Designing a minibinder for electron transfer flavoprotein subunit alpha

The target is electron transfer flavoprotein subunit alpha from Mycobacteriales.

Target sequence: MAEVLVLVEQDAEGALKKVTSELITAARALGSPSAVVVGAPGSADGIIDGLKEAGAEKIYVAESDDAGSYLISPQVDVLSAIAEQASPAGILVAATADGKEIAGRLGVRLGSGVLADVIDVKDGAVGIHSIFGGAFTVDAVAKGDTPVFSVRPGGVEAARRPAPASASTSRSRPRPRVR

Starting binder sequence: MPLFDDLDEGRYAVTITDLDLGGVFVVVKAPMDESDLVRVAIEMARINGYSPNFKVEVIQDPDLGRRVAREVREALR

Predicted starting complex, target first:
């Protein structure tokens, strides 16, 4: 089953934001959720169990002083590097201001289309948009091997909880790169 | 594939192609008329941040597609 990369969101105290579990849940429609932690040294230490409970089947950790000091370039560099190695079925980030910027840069870097501000995803790499105050629901696909989605926080219910316990508990460490 | 076989269901297949990055298939939940389709196509282009260098096609109905493409280009100029 192809991986789906999920950029982990943490608050200022390092705790997982609720949107992270929503992204992991949404990723299951496309493949096997792989959580990607990018941050200062130690960023992953307190959240590994939470990511497993949310359903992450693999956890990439890219920690560096630069990743703690910059908000967008390290995320783009790490996600693009993993995508080139793992050939994921897609990449999901939260549709925050930073996340939308990360998604846009990934689309350029990978030569893939971006679907911004979706409320959910579904099989076939389909993004679902709700526009004009919910008056229209639009199914869209992006071209490219690795579509990138920014997902509206609160759009996806976390009711589809963690993967079965037989899932790997291993932690993978991609080469952290800040280019 | 005949996404427009049942136009009375108000479902359209619209391709908006950003000529720099690639295209997006859009299947809209019906019902809507042609003016609503134009509004939706414009909004999808804006939400996804497409450059001014894009095209709009309505798959399976070239006459409708030409009308929608004309309206969207005019609205985005």
């Amino acid at each position: 089953m192809a991986e789906v990369l999920v950029l982990v969101e943490q608050d200022a105290e390092g705790a997982l934001k609720k949107v992270t579990s929503e992204l992991i849940t949404a990723a299951r429609a496309l493949g096997s959720p792989s959580a990607v932690v990018v941050g200062a040294p130690g960023s992953a230490d307190g959240i590994i169990d939470g990511l497993k409970e949310a359903g992450a089947e693999k956890i990439y950790v890219a920690e560096s002083d630069d990743a703690g000091s910059y908000l967008i370039s390290p995320q783009v560099d790490v996600l693009s590097a993993i995508a080139e190695q793992a050939s994921p079925a897609g990449i999901l980030v939260a549709a925050t201001a930073d996340g939308k910027e990360i998604a846009g840069r990934l689309g350029v870097r990978l030569g893939s289309g971006v679907l911004a501000d979706v409320i959910d995803v579904k099989d076939g790499a389909v993004g679902i948009h709700s526009i004009f105050g919910g008056a229209f629901t639009v199914d869209a696909v992006a071209k490219g091997d690795t579509p990138v989605f920014s997902v509206r926080p609160g759009g996806v219910e976390a009711a589809r909880r963690p993967a079965p316990a037989s899932a790997s508990t291993s932690r993978s460490r991609p080469r952290p790169r800040v280019r | 594939m005949p996404l427009f076989d049942d136009l009375d269901e108000g479902r359209y297949a619209v391709t908006i192609t950003d000529l720099d990055l690639g295209g997006v298939f859009v299947v809209v939940k019906a019902p809507m008329d042609e003016s609503d389709l134009v509004r939706v196509a414009i909004e999808m282009a804006r939400i996804n941040g497409y450059s001014p260098n894009f095209k709009v096609e309505v798959i399976q109905d070239p006459d409708l597609g030409r009308r929608v493409a004309r309206e969207v280009r005019e609205a985005l100029r």

All structures and binding effects here are computed predictions, not measurements.

Does the binder swap N48Q impair binding to the target? No; predicted binding is left intact. N48, in the binder's second helix, hydrogen-bonds to the backbone of target A116. The longer glutamine keeps that bond and also rests against target L115 and A116, with no evident benefit. The starting design remains the parent, the best design so far, from which the next mutant is made.

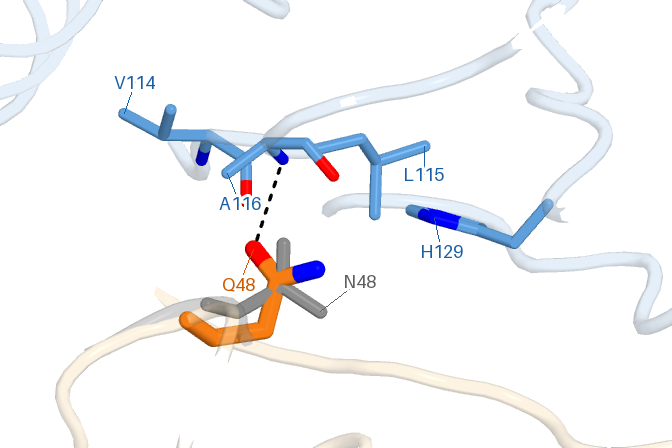
N48Q, with the old side chain in gray, the new one in orange, and target V114, L115, A116 and H129 in blue. Only one of the repeated predictions is pictured each time, with dashes for its possible hydrogen bonds; only those that persist from model to model count as bonds in the text.

Together, V26G, K29H and R39L would impair recognition of the target. True? Not true; modelled recognition stays steady. Glycine gives up the contact between binder V26 and target V138. H29 keeps the backbone hydrogen bond to target T137 and adds contact with T137 and D139, while L39 lies against target F132 as arginine does. Losses and gains may cancel, and the parent is unchanged.

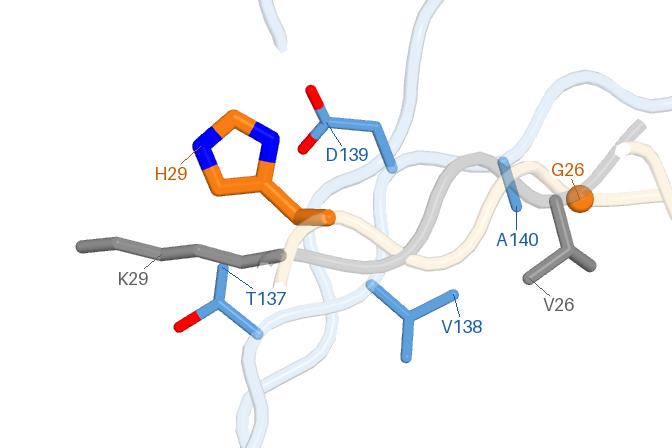
K29H and V26G beside target T137, V138, D139 and A140.

Does the mutant with G23Y, N48Q and F54V show enhanced affinity over the parent? Yes, predicted affinity is enhanced. The contacts do not explain why. Position 23, in the binder's second strand, loses its backbone hydrogen bond to target K143 and finds no steady replacement. Q48 retains the bond to target A116, and position 54, in the third strand, has no consistent target contact before or after. N48Q alone makes little difference, and the other swaps are not isolated. All three pass into the new parent.

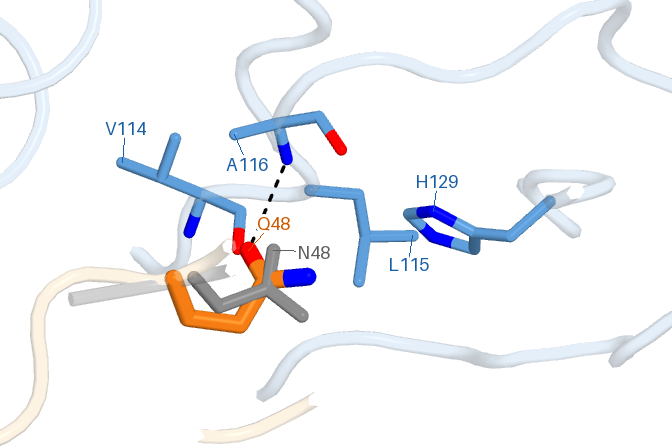
N48Q among target V114, L115, A116 and H129.

Does G22Y reduce the binder's affinity for the target? Yes, it reduces computed affinity sharply. G22, in the second strand, has no lasting target contact, whereas tyrosine reaches target S112 and G113. More contact is not always better: this spot may need glycine's small size or backbone freedom. The swap is dropped.

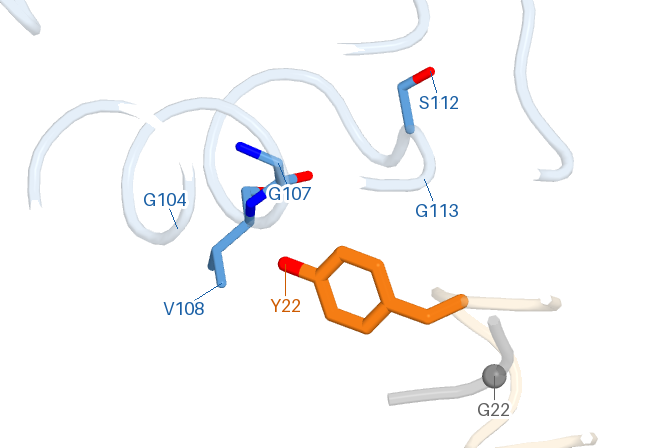
G22Y with target G104, G107, V108, S112 and G113.

Do L3W, F25I and K29N impair binding? No, they are predicted to improve it. In the binder's first helix, W3 covers the same target residues as leucine: V126, D139, A140 and V141. In the second strand, F25 only grazes the target, but I25 sits against V141 and forms a backbone hydrogen bond with it. Binder loop residue K29 has a salt bridge to target D139 but lies near the like charge of target K122; neutral N29 instead hydrogen-bonds to D139 and the backbone of target T137. Better strand pairing is a plausible reason, though no single swap can claim the gain. This mutant becomes the parent.

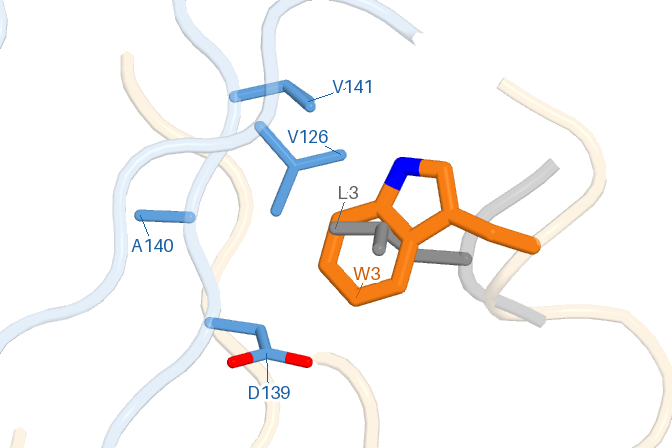
L3W beside target V126, D139, A140 and V141.

Combining V26M, R39K and E43F would impair recognition. True? True, predicted recognition is severely impaired. In the parent, V26 touches target V138 and A140, R39 touches target F132, and E43 lies against target I131 and F132. The mutant cannot be placed reliably on the target, so its contacts are unknown. Crowding by methionine or phenylalanine is only a guess. The parent stays.

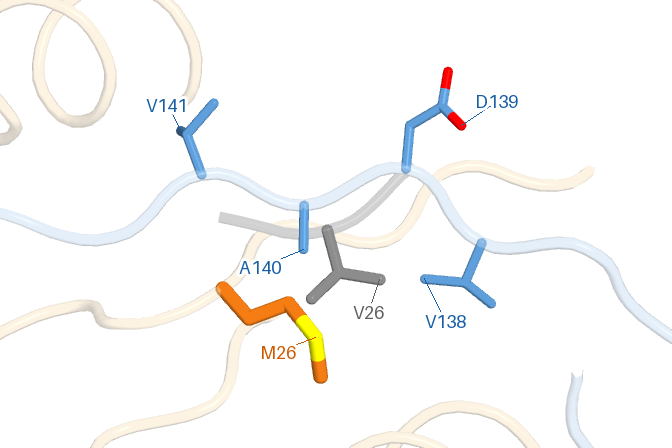
V26M, with the mutant laid onto the parent's pose, near target V138, D139, A140 and V141.

Does reverting three positions, with W3L, I25F and Q48N, enhance affinity over the parent? No, modelled affinity is diminished. L3 keeps target A140 and V141 but loses V126 and D139. F25 meets target L115 and gives up the backbone bond to V141. Q48 in this parent bonds to the backbones of target V114 and A116, while the shorter asparagine reaches only A116. Any of these losses could contribute, and the reversions are discarded.

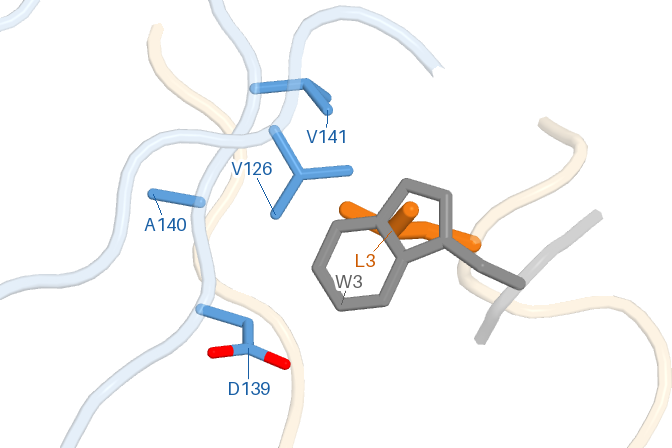
W3L with target V126, D139, A140 and V141.

Does V27E reduce affinity for the target? Yes, it is predicted to reduce it. This second-strand position keeps its backbone hydrogen bond to target D139, but glutamate puts a negative charge beside that aspartate. Repulsion is the likely cost, so the parent keeps V27.

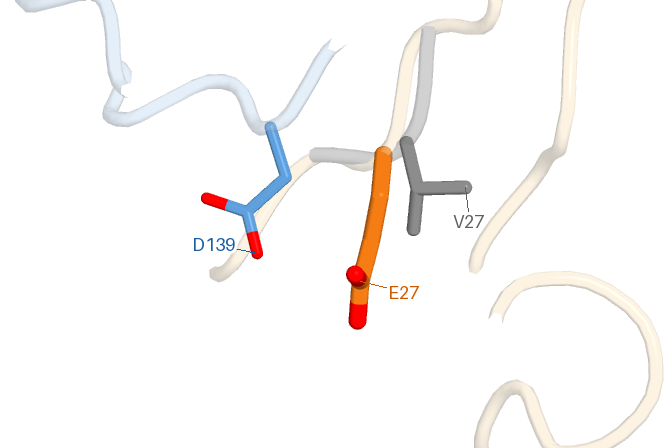
V27E next to target D139.

Does D36Q impair binding to the target? Yes, computed binding is impaired. Both side chains reach target F136 from the binder's second helix, although binder V28 loses its own contact with that ring in the mutant. Aspartate's shorter length or its charge may suit the local structure, but the contacts do not settle this. D36 is retained.

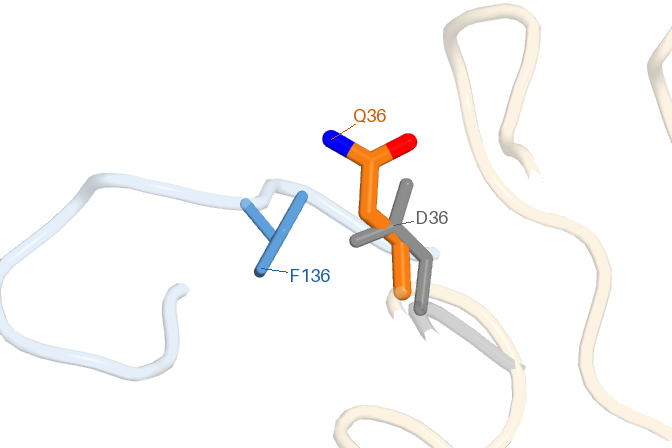
D36Q next to target F136.

M44L would impair recognition of the target. True? True, recognition is expected to suffer. Either side chain touches target H129 from the second helix. Elsewhere, binder W3 loses target V126 and A140, and binder V24 loses target L115. Branched leucine may fit less easily than flexible methionine and disturb the wider interface. M44 stays.

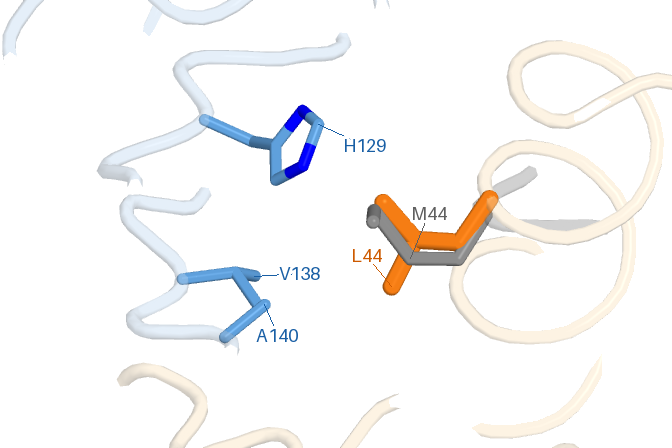
M44L among target H129, V138 and A140.

Does the mutant with W3L, Y23F and I25L show enhanced affinity? No, predicted affinity is comparable. L3 retains only target V141, and L25 merely brushes the target. Y23, which in this parent has a backbone bond to target K143, gives way to a phenylalanine against target G107 and V108. Backbone bonds to target K143 and V141 now come from binder V24 and V26, which may offset the losses. The parent is kept.

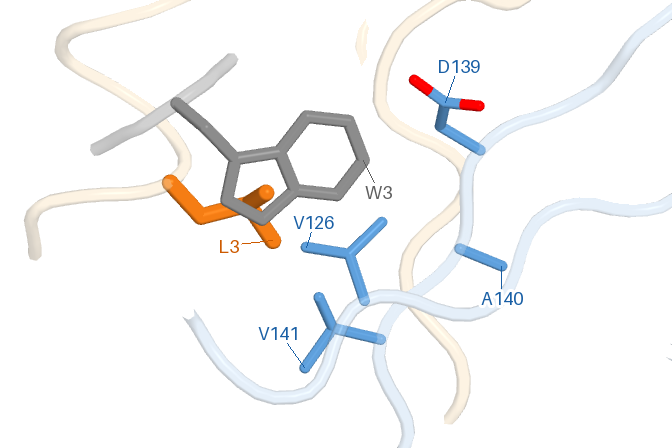
W3L near target V126, D139, A140 and V141.

Do L21M, N29S and R39H reduce affinity? No, they leave modelled affinity about as it is. Binder loop position 21 only skims target V108 either way, and H39 preserves the contact with target F132. S29 loses asparagine's hydrogen bonds to target T137 and D139, perhaps balanced by a new backbone bond between binder V24 and target K143. None of these swaps is carried forward.

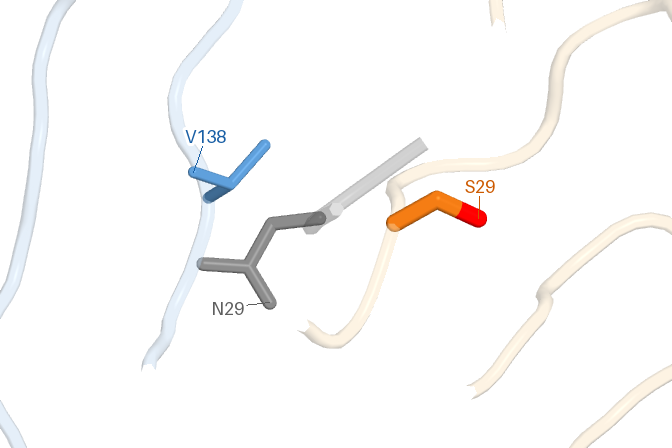
N29S near target V138, with the parent laid onto the new pose.

Does V24E impair binding to the target? No, it improves predicted binding. V24, in the second strand, nestles against target L115 and A142. E24 instead lies along target K143 and makes a backbone hydrogen bond with it. The pose shifts, and binder Y23 leaves K143 to hydrogen-bond with the backbones of target G107 and V108, while binder W3 loses some contact. A negative side chain near lysine may help, but no salt bridge is seen, and the gain could come from the rearrangement as a whole. This mutant is the new parent.

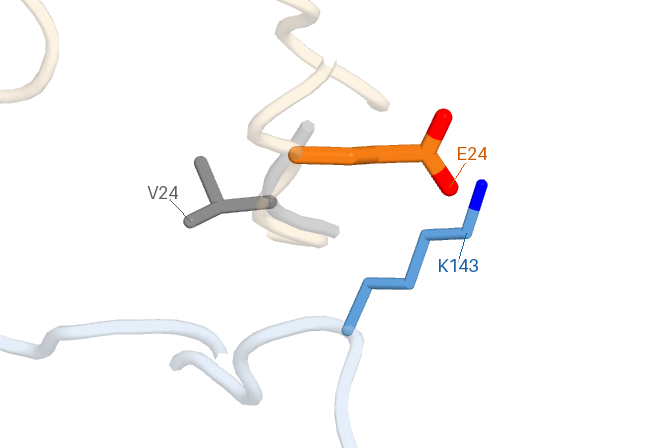
V24E beside target K143, with the preceding parent laid onto the new pose.

Y23M, R39K and E43V would together impair recognition. True? Not true; computed recognition holds steady. M23 stays against target G107 and V108 without tyrosine's hydrogen bonds. K39 still meets target F132, and V43 still meets target I131 and F132, suggesting that nonpolar contact matters more than charge at binder position 43. The parent is unchanged.

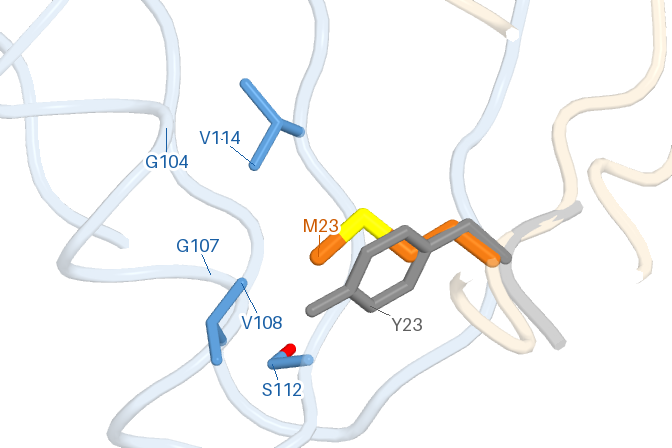
Y23M with target G104, G107, V108, S112 and V114.

Does the mutant with W3L, Y23F and V28I show enhanced affinity over the parent? No, the two are predicted to be comparable. L3 has a fainter contact with target V141 than tryptophan does. F23 lacks tyrosine's hydroxyl and loses the hydrogen bonds, yet still covers target G107 and V108. I28 keeps valine's backbone bond to target D139 and also reaches target V126. The parent stands.

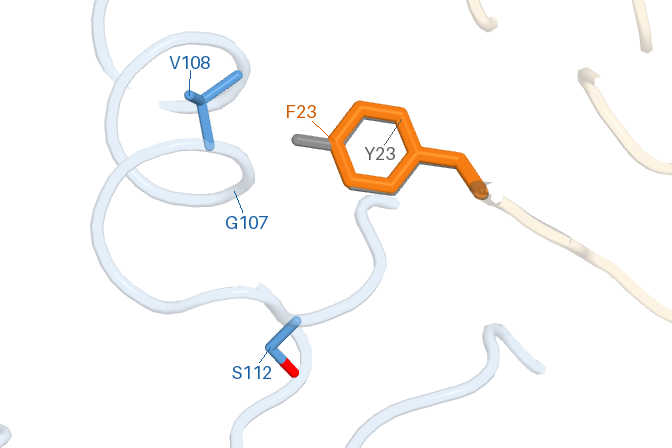
Y23F beside target G107, V108 and S112.

The best design overall is the parent established by V24E. It carries L3W, G23Y, V24E, F25I, K29N, N48Q and F54V, and is predicted to bind far better than the start, with a confidently modelled interface.

Final binder sequence: MPWFDDLDEGRYAVTITDLDLGYEIVVVNAPMDESDLVRVAIEMARIQGYSPNVKVEVIQDPDLGRRVAREVREALR

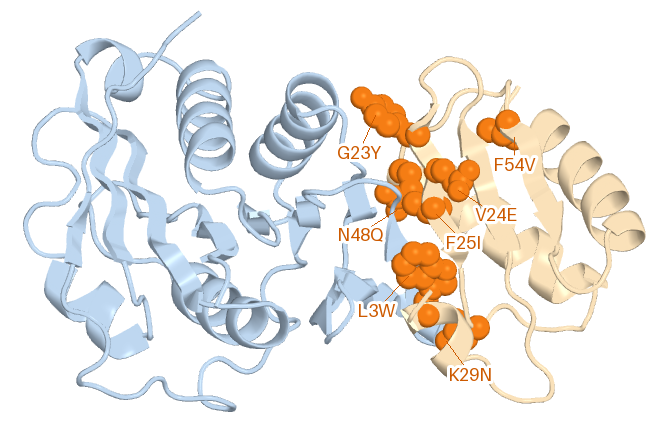
The whole final complex, with the target pale blue, the binder pale orange, and side chains that differ from the start as orange spheres.

The predictions favor a binder that pairs its second strand and the following loop with the target's backbone: binder E24, V26 and V28 bond to target K143, V141 and D139, respectively. Glutamate is preferred to valine at 24. Alongside, the best design sets hydrophobic I25 against target L115 and A142, and polar N29 against the backbones of target T137 and D139, though neither is tested alone. Binder position 23 covers target G107 and V108 with tyrosine, phenylalanine or methionine, and position 3 accepts leucine for tryptophan in some combinations.

The binder's second helix carries most of the remaining interface. The predictions favor aspartate at 36 against target F136, and flexible methionine at 44 against target H129 and V138. Binder V40 and I47 supply hydrophobic contact, and an amide at 48 bonds to the backbone of target A116. Positions 39 and 43 accept some variety while touching target F132. The things to avoid are tyrosine in place of binder G22, a negative charge beside target D139 as in V27E, the seemingly mild D36Q and M44L, and the combination of V26M, R39K and E43F.